# Mutating an antibody Fv against bleomycin resistance protein

The starting design is an antibody Fv that sits across helices and neighbouring loops of bleomycin resistance protein. All structures and binding effects here are inferred by computation, not observed.

Target: MEALEPSLVPELLVADLDRSVEFWCNLCGFDVAYSRPEERFAYITLGSAHLMLEQAGVGRNWITGPLERPLGRGVNLQITVSDSEALAQALGRAGVELFMRPETKWYGVGDEEAGVHQFLVQDPDGYLVRFQSSLGRRPTALGTTL

Starting design: VH: QVQLQESGPGLVKPSETLSLTCTVSGFLVSKQALHWVRQAPGKGLEWLGVIDIFEKTDYNTPFTSRLTISVDTSKNQFSLKLSSVTAADTAVYYCARLNYLAFDHWGQGTLVTVSS VL: EIVLTQSPDFQSVTPKEKVTITCRASQSVRTFLHWYQQKPDQSPKLLIKHASTLQSGIPSRFSGSGSGTDFTLTINSLEAEDAATYYCQQSYSYVWTFGQGTKLEIK

Here is the predicted structure of the unmutated complex.
Amino acid sequence: MEALEPSLVPELLVADLDRSVEFWCNLCGFDVAYSRPEERFAYITLGSAHLMLEQAGVGRNWITGPLERPLGRGVNLQITVSDSEALAQALGRAGVELFMRPETKWYGVGDEEAGVHQFLVQDPDGYLVRFQSSLGRRPTALGTTL
Amino acid sequence: QVQLQESGPGLVKPSETLSLTCTVSGFLVSKQALHWVRQAPGKGLEWLGVIDIFEKTDYNTPFTSRLTISVDTSKNQFSLKLSSVTAADTAVYYCARLNYLAFDHWGQGTLVTVSS
Amino acid sequence: EIVLTQSPDFQSVTPKEKVTITCRASQSVRTFLHWYQQKPDQSPKLLIKHASTLQSGIPSRFSGSGSGTDFTLTINSLEAEDAATYYCQQSYSYVWTFGQGTKLEIK
Repeated sequence: MEALEPSLVPELLVADLDRSVEFWCNLCGFDVAYSRPEERFAYITLGSAHLMLEQAGVGRNWITGPLERPLGRGVNLQITVSDSEALAQALGRAGVELFMRPETKWYGVGDEEAGVHQFLVQDPDGYLVRFQSSLGRRPTALGTTL
Repeated sequence: QVQLQESGPGLVKPSETLSLTCTVSGFLVSKQALHWVRQAPGKGLEWLGVIDIFEKTDYNTPFTSRLTISVDTSKNQFSLKLSSVTAADTAVYYCARLNYLAFDHWGQGTLVTVSS
Repeated sequence: EIVLTQSPDFQSVTPKEKVTITCRASQSVRTFLHWYQQKPDQSPKLLIKHASTLQSGIPSRFSGSGSGTDFTLTINSLEAEDAATYYCQQSYSYVWTFGQGTKLEIK
């Protein structure tokens, strides 16, 4: 029985595949599911999060304009992890600058609030990533003065 | 560009506290993990400790009771204090920036001699 | 603590030769092992990170290989300017440690 594959898999065009694998796999905990070394390509996964990494200038690249850092301007990738606080600490200790320090945020969802711990980081090419972990749900405090 | 520079007294008396400052430019100390490494004359490199972007520290085992690493974000500096020094603490002291788990930039190093 | 043992401690070599330096870890460090070059009276300089990735600006005659416990730094076609002491360093687990160093001299 084949596993269900995601309907959406981002492909990131990267300057140096080895540096990208260092960030995504060695530091963030993704696994290389498969790769094509001659094409400088890797398919990486962390749980249900799937990404493709492709090095620019080797194979067929679909480039819509000049590639100026940071890449992926206007897009961010939200990735759920089991413990975003621990990941943020591990990245900080690995010498990775964070785009936004860890925070707790409660978002409205109907009559409830959904809580997350989250932080933002950029990969080596500047692609913005929001790592988050769930704190669960709580009732909205309707009828209070706050 | 990225630069690190150690400063402090070159001579420290036994039993006193060795105090060094690393001044950086090209990055903010609040956004990087910062390390101290030393090298006794004619010897190899010895990792001393780290302060991370959350101001959490870890120290090499022999130094846990004597070493303090701290940061001053207003001056873009971080510091080392090593108490109760002996002649065995005579070394060149380096500050270093960590990038993806490797030390990609080092200060010039400053020799500290512990002598009466 | 993870002990890194380099071999050899010292080697006198002829220009243009291939030089191999090894680093053995007392337990697996996966690929979290890095190589530095230190010339006399200078700061260390990063050569190879994560076992095999060449640092920007480092000549392609330097290469690294290995994983787990056994690592190798190779200098293909040695140049006179490569006379230095070479250190391996692990960042897998605190306390971080360096190898004892390998000194290369040019004949």

H: and L: mark the binder's heavy and light chains, each numbered sequentially. Target residues have no prefix.

In CDR-H3, H:Y100 lies against F23, L27, V96 and P124, and both it and H:L101 form backbone hydrogen bonds with A94. In CDR-H2, H:I53 and H:F54 supply nonpolar contacts, while H:D52 and H:D58 form salt bridges with R93. H:K31 pairs with E97, and the light chain meets E22, N26 and R93.

Each variant is compared with the template, the best design so far.

## L to S at position H:98, N to M at H:99, Y to F at H:100

Q: What happens to binding in this variant?

A: It likely drops sharply. No reliable pose emerges. Serine may poorly replace leucine against A94 and G95, and phenylalanine lacks tyrosine's hydroxyl, but the effects cannot be separated.

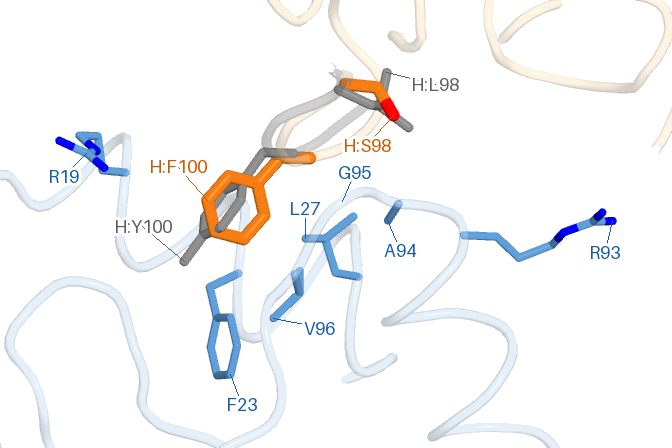
Y to F at H:100 and L to S at H:98, overlaid on the template's pose near F23 and A94 (old side chains gray, new orange, target blue). In every panel, a dashed line is a polar contact in that particular model; a bond that most other predictions lack is treated as absent in the text.

## D to W at position H:52, D to M at H:58

Q: Could these mutations boost affinity?

A: No, they likely reduce it greatly. Tryptophan still touches R93, methionine makes no lasting contact, and H:F54 loses A88. Removing both salt bridges to R93 plausibly contributes.

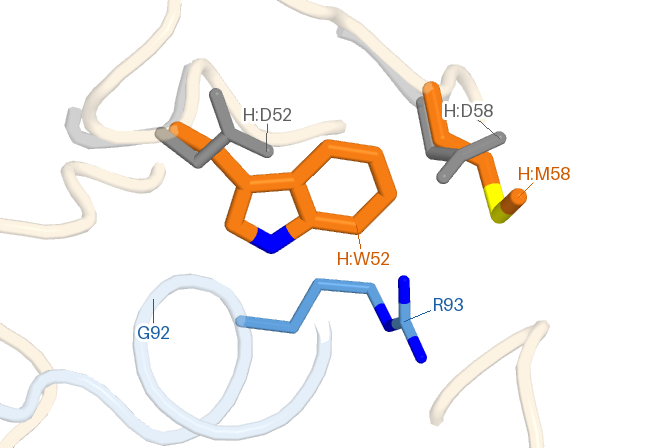
D to W at H:52 and D to M at H:58, with G92 and R93.

## A to Q at position H:33, D to Q at H:58, H to R at L:50

Q: Where does this variant land relative to the template?

A: Far below it in predicted binding, with no dependable pose. An acid facing R93 disappears, and longer side chains may crowd H:33 near G92 and L:50 against E22.

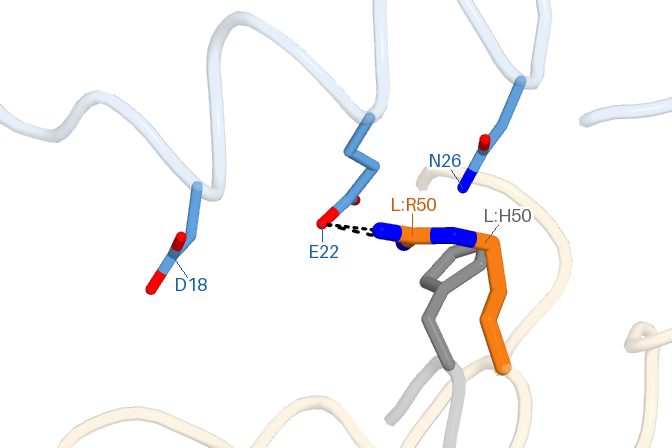
H to R at L:50, with D18, E22 and N26.

## I to F at position H:53, D to T at H:58, Y to F at L:94

Q: Is this variant a poorer binder than the template?

A: Yes, it is predicted to be much poorer, and its placement is uncertain. A ring may not fit where isoleucine met G92 and target L98, and two partners of R93 also change.

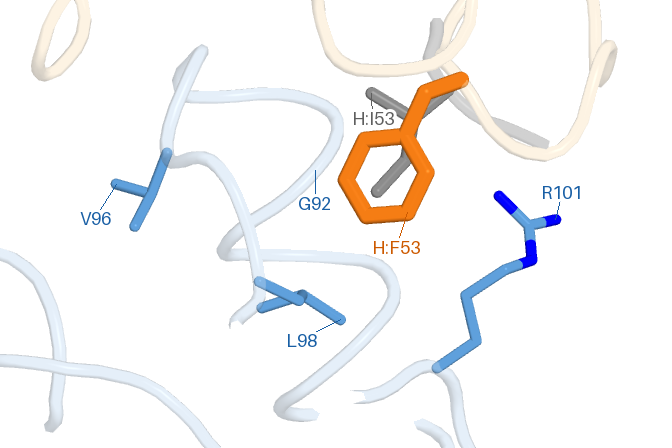
I to F at H:53, with target G92, L98 and R101.

## Q to T at position H:32, K to N at H:56, N to H at H:99

Q: Can these mutations be regarded as beneficial for engaging the target?

A: Yes, they are predicted to help. All three original residues only graze the target. Now H:T32 hydrogen-bonds to the G95 backbone and H:N56 to Q89, while H:H99 remains marginal. Shorter polar side chains may suit these distances. This variant becomes the template.

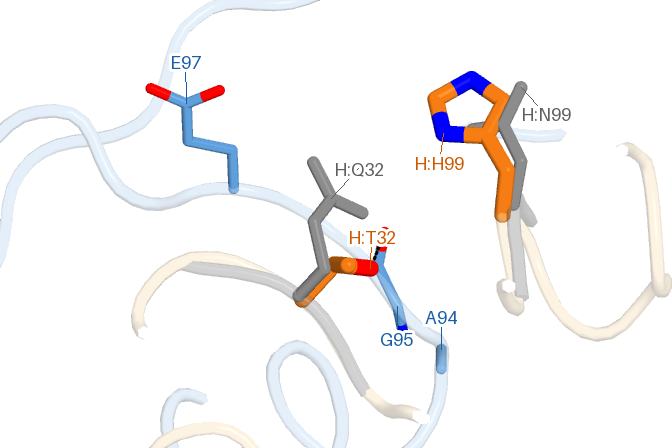
N to H at H:99 and Q to T at H:32, with A94, G95 and E97.

## K to W at position H:31, Y to W at L:94

Q: What happens to binding with these two tryptophans?

A: It likely falls steeply. H:W31 touches E97 but cannot replace lysine's salt bridge, and L:W94 loses tyrosine's contact with R93. Either loss could matter.

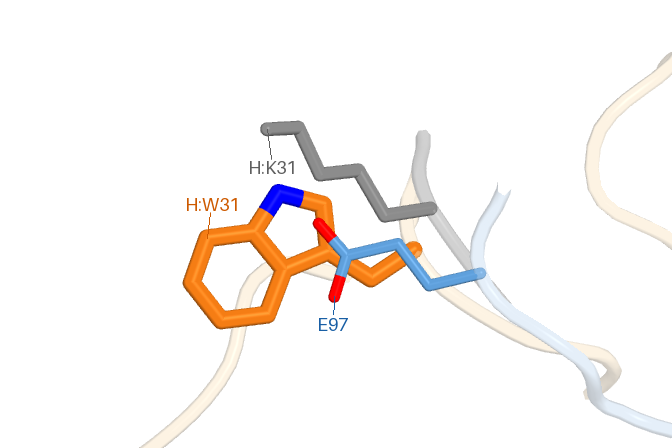
K to W at H:31, beside E97.

## D to Y at position H:52, N to K at H:56, D to R at H:58

Q: Could this combination strengthen binding?

A: No, it likely weakens binding severely, leaving no trustworthy pose. In this template H:D52 touches R93 without a salt bridge, and H:D58 has no stable contact. Added positive charge may repel R93, and the asparagine bonded to Q89 is gone.

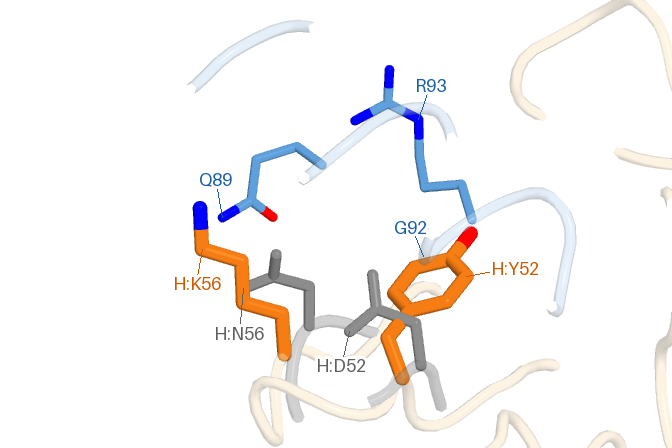
D to Y at H:52 and N to K at H:56, with Q89 and R93.

## L to D at position H:98, Y to L at H:100, S to N at L:56

Q: Where does this variant stand against the template?

A: Far below it, by prediction, with its pose unresolved. Placing charge against A94 and removing the ring from the F23 patch are plausible costs. L:S56 only brushes R19 in the template.

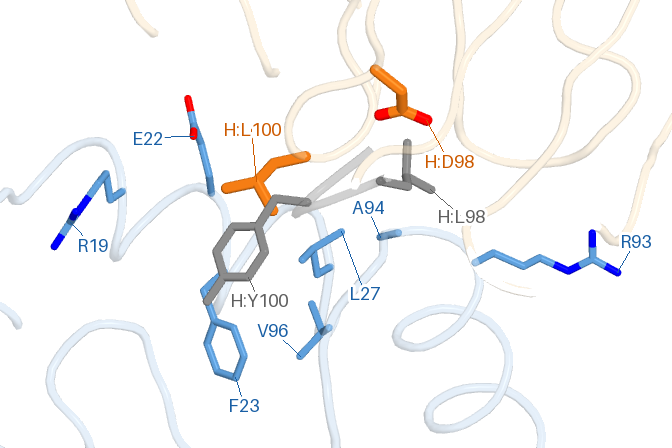
Y to L at H:100 and L to D at H:98, with F23, L27 and A94.

## L to V at position H:101, Y to W at L:94

Q: Is this variant predicted to be a poorer binder than the template?

A: Yes, it is expected to be far poorer, and it cannot be placed reliably. Valine may fit L27 and A94 less well than leucine, while tryptophan may again forfeit the R93 contact.

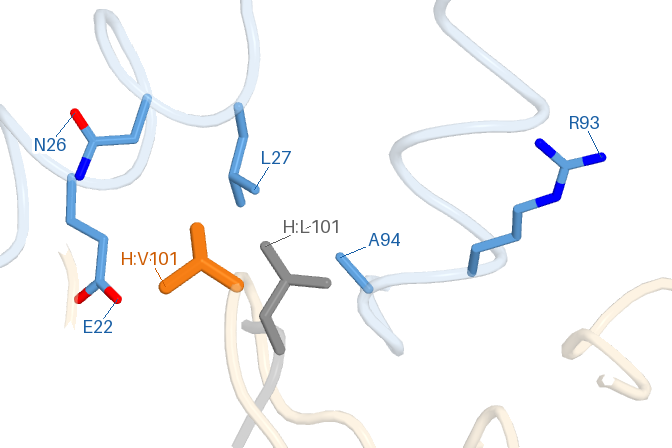
L to V at H:101, with L27 and A94.

## S to N at position H:30, T to N at H:32, L to Q at H:101

Q: Can these mutations be considered beneficial?

A: No, they are predicted to be detrimental. H:N30 turns a glancing contact with R101 into a backbone hydrogen bond, and H:Q101 keeps leucine's contacts. However, H:N32 loses the bond to G95. That loss, or glutamine's polarity beside L27, may explain the decline.

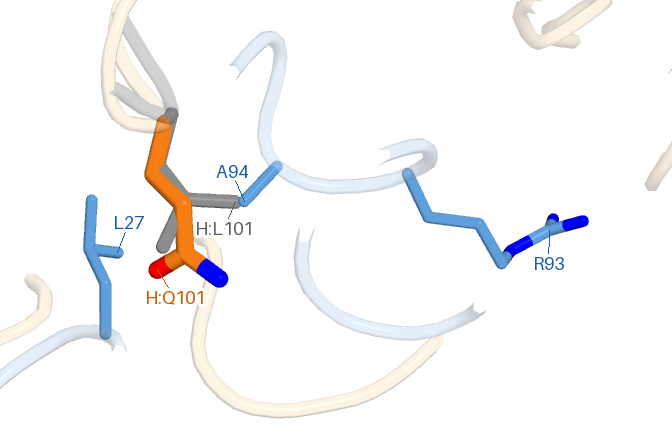
L to Q at H:101, with L27, R93 and A94.

## I to L at position H:53, W to Y at L:96

Q: What happens to binding with this pair?

A: It likely goes up. H:L53 keeps the G92 contact and backbone bond to R101 but loses target L98. L:96 only skims R93, before and after. These contacts do not explain the gain. Both mutations join the template.

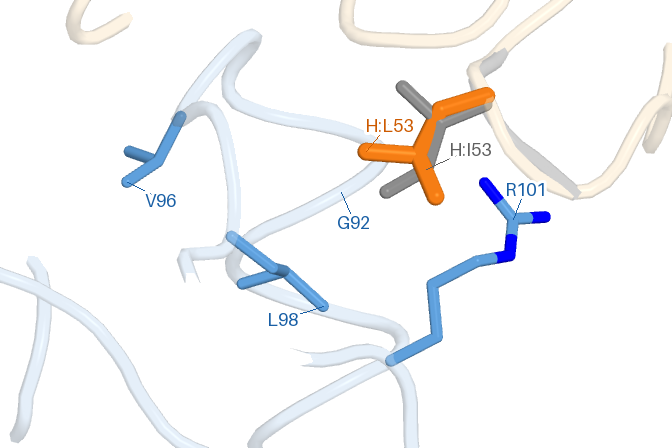
I to L at H:53, with G92, V96 and R101.

## H to S at position H:99, Y to R at H:100

Q: Could these mutations raise affinity?

A: No, they likely lower it drastically, and no convincing pose forms. H:H99 hardly meets the target, so the likelier problem is a charged arginine replacing the ring among F23, L27, V96 and P124.

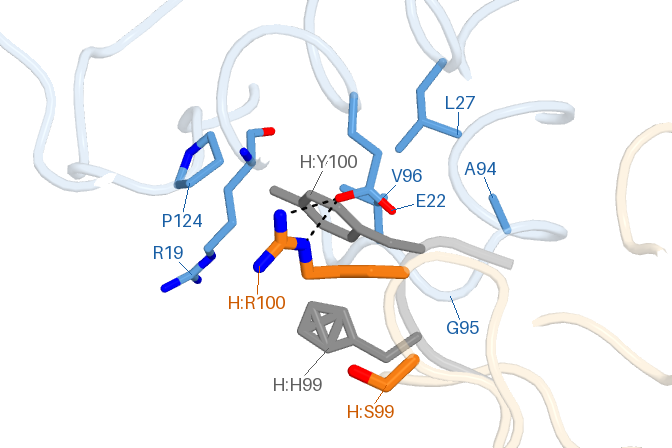
Y to R at H:100 and H to S at H:99, with L27, V96 and P124.

## F to N at position H:27, V to P at L:95

Q: Where does this variant land relative to the template?

A: Above it in predicted binding. Neither position holds a contact before or after, but H:L53 gains G95 and V96, suggesting an indirect effect through loop shape. Both mutations are carried forward.

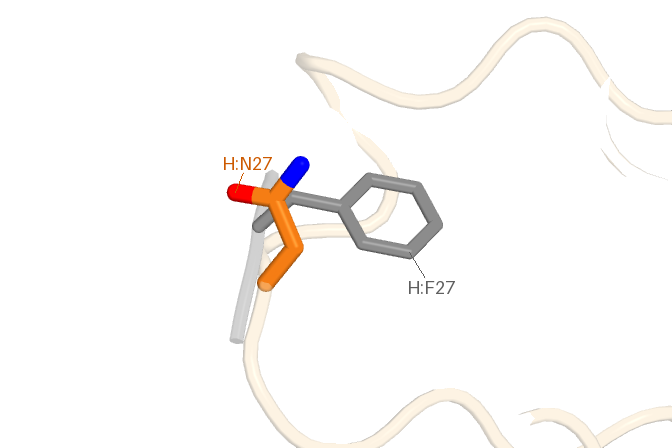
F to N at H:27, with no target residue near enough to draw.

## L to E at position H:98, Y to H at H:100

Q: Is this variant a poorer binder than the template?

A: Yes, it is expected to be much poorer, with no settled pose. Leucine's place against A94 and tyrosine's among F23, L27 and V96 are largely nonpolar, so an acid and a smaller polar ring probably suit them badly.

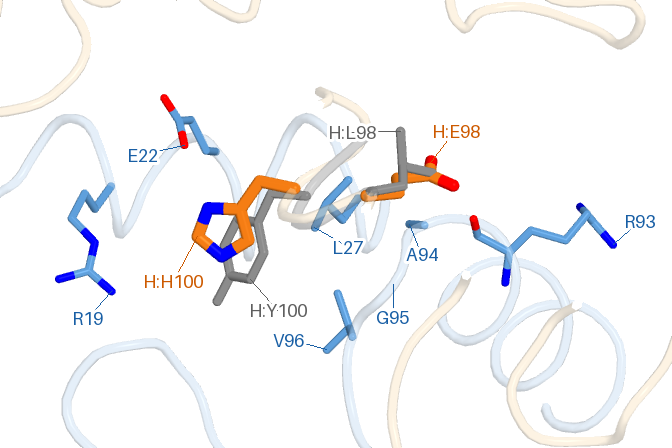
Y to H at H:100 and L to E at H:98, overlaid on the template's pose near L27 and A94.

## F to M at position H:54, L to I at H:101, T to V at L:53

Q: Can these mutations be regarded as helpful for binding?

A: No, they are predicted to be very detrimental. Methionine keeps Q89 and P102 but loses the ring's contacts with A88, G92 and R101. Valine, lacking a hydroxyl, lets go of E22, while H:I101 preserves leucine's contacts. Gains elsewhere (H:L53 bonding to G92, H:Y100 and L:H50 engaging E22) apparently do not compensate.

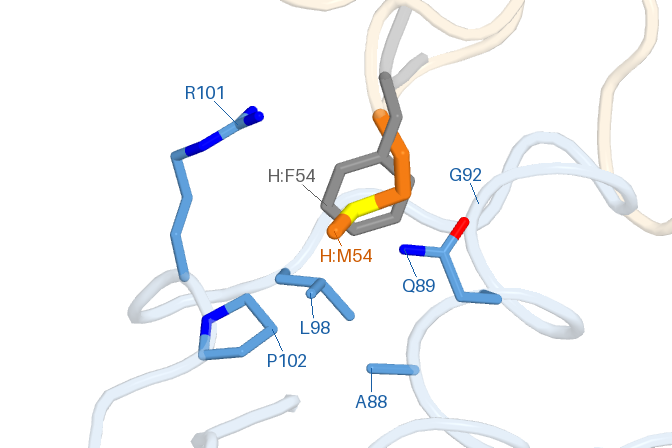
F to M at H:54, with A88, Q89 and P102.

## D to Q at position H:52, L to V at H:101, H to N at L:50

Q: Could this combination boost affinity?

A: No, it likely cuts affinity heavily. The template residues touch G92 and R93, L27 and A94, and E22 and N26, respectively. Without a reliable new pose, the cause remains open.

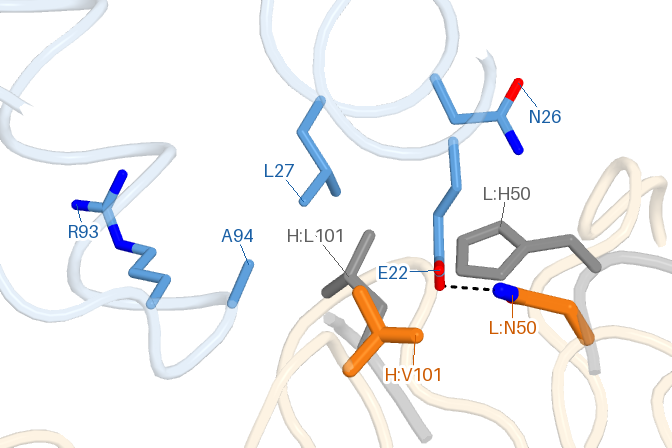
L to V at H:101 and H to N at L:50, with E22, N26 and L27.

## What the target wants

The best design combines H:N27, H:T32, H:L53, H:N56, H:H99, L:P95 and L:Y96, and is predicted to bind far better than the start.

Final design: VH: QVQLQESGPGLVKPSETLSLTCTVSGNLVSKTALHWVRQAPGKGLEWLGVIDLFENTDYNTPFTSRLTISVDTSKNQFSLKLSSVTAADTAVYYCARLHYLAFDHWGQGTLVTVSS VL: EIVLTQSPDFQSVTPKEKVTITCRASQSVRTFLHWYQQKPDQSPKLLIKHASTLQSGIPSRFSGSGSGTDFTLTINSLEAEDAATYYCQQSYSYPYTFGQGTKLEIK

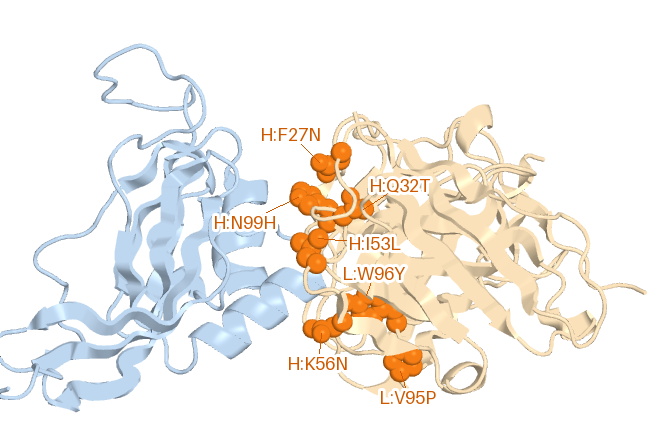
The final complex, with the target pale blue, the binder pale orange and changed side chains as orange spheres.

The predictions favor a nonpolar CDR-H3 core: tyrosine at H:100 against F23, L27, V96 and P124, with leucines at H:98 and H:101 beside A94. In CDR-H2, they favor aspartate at H:52 by R93, leucine at H:53 and an aromatic ring at H:54.

Around this core, they favor lysine at H:31 for E97, short hydrogen-bonding side chains at H:32 and H:56, and tyrosine at L:94 for R93. L:K49, L:H50 and L:T53 provide polar partners around E22 and N26.

They disfavor charge at H:98 or H:100, valine at H:101, and added bulk or positive charge near R93. Because every variant combines mutations, each single-position preference remains an inference.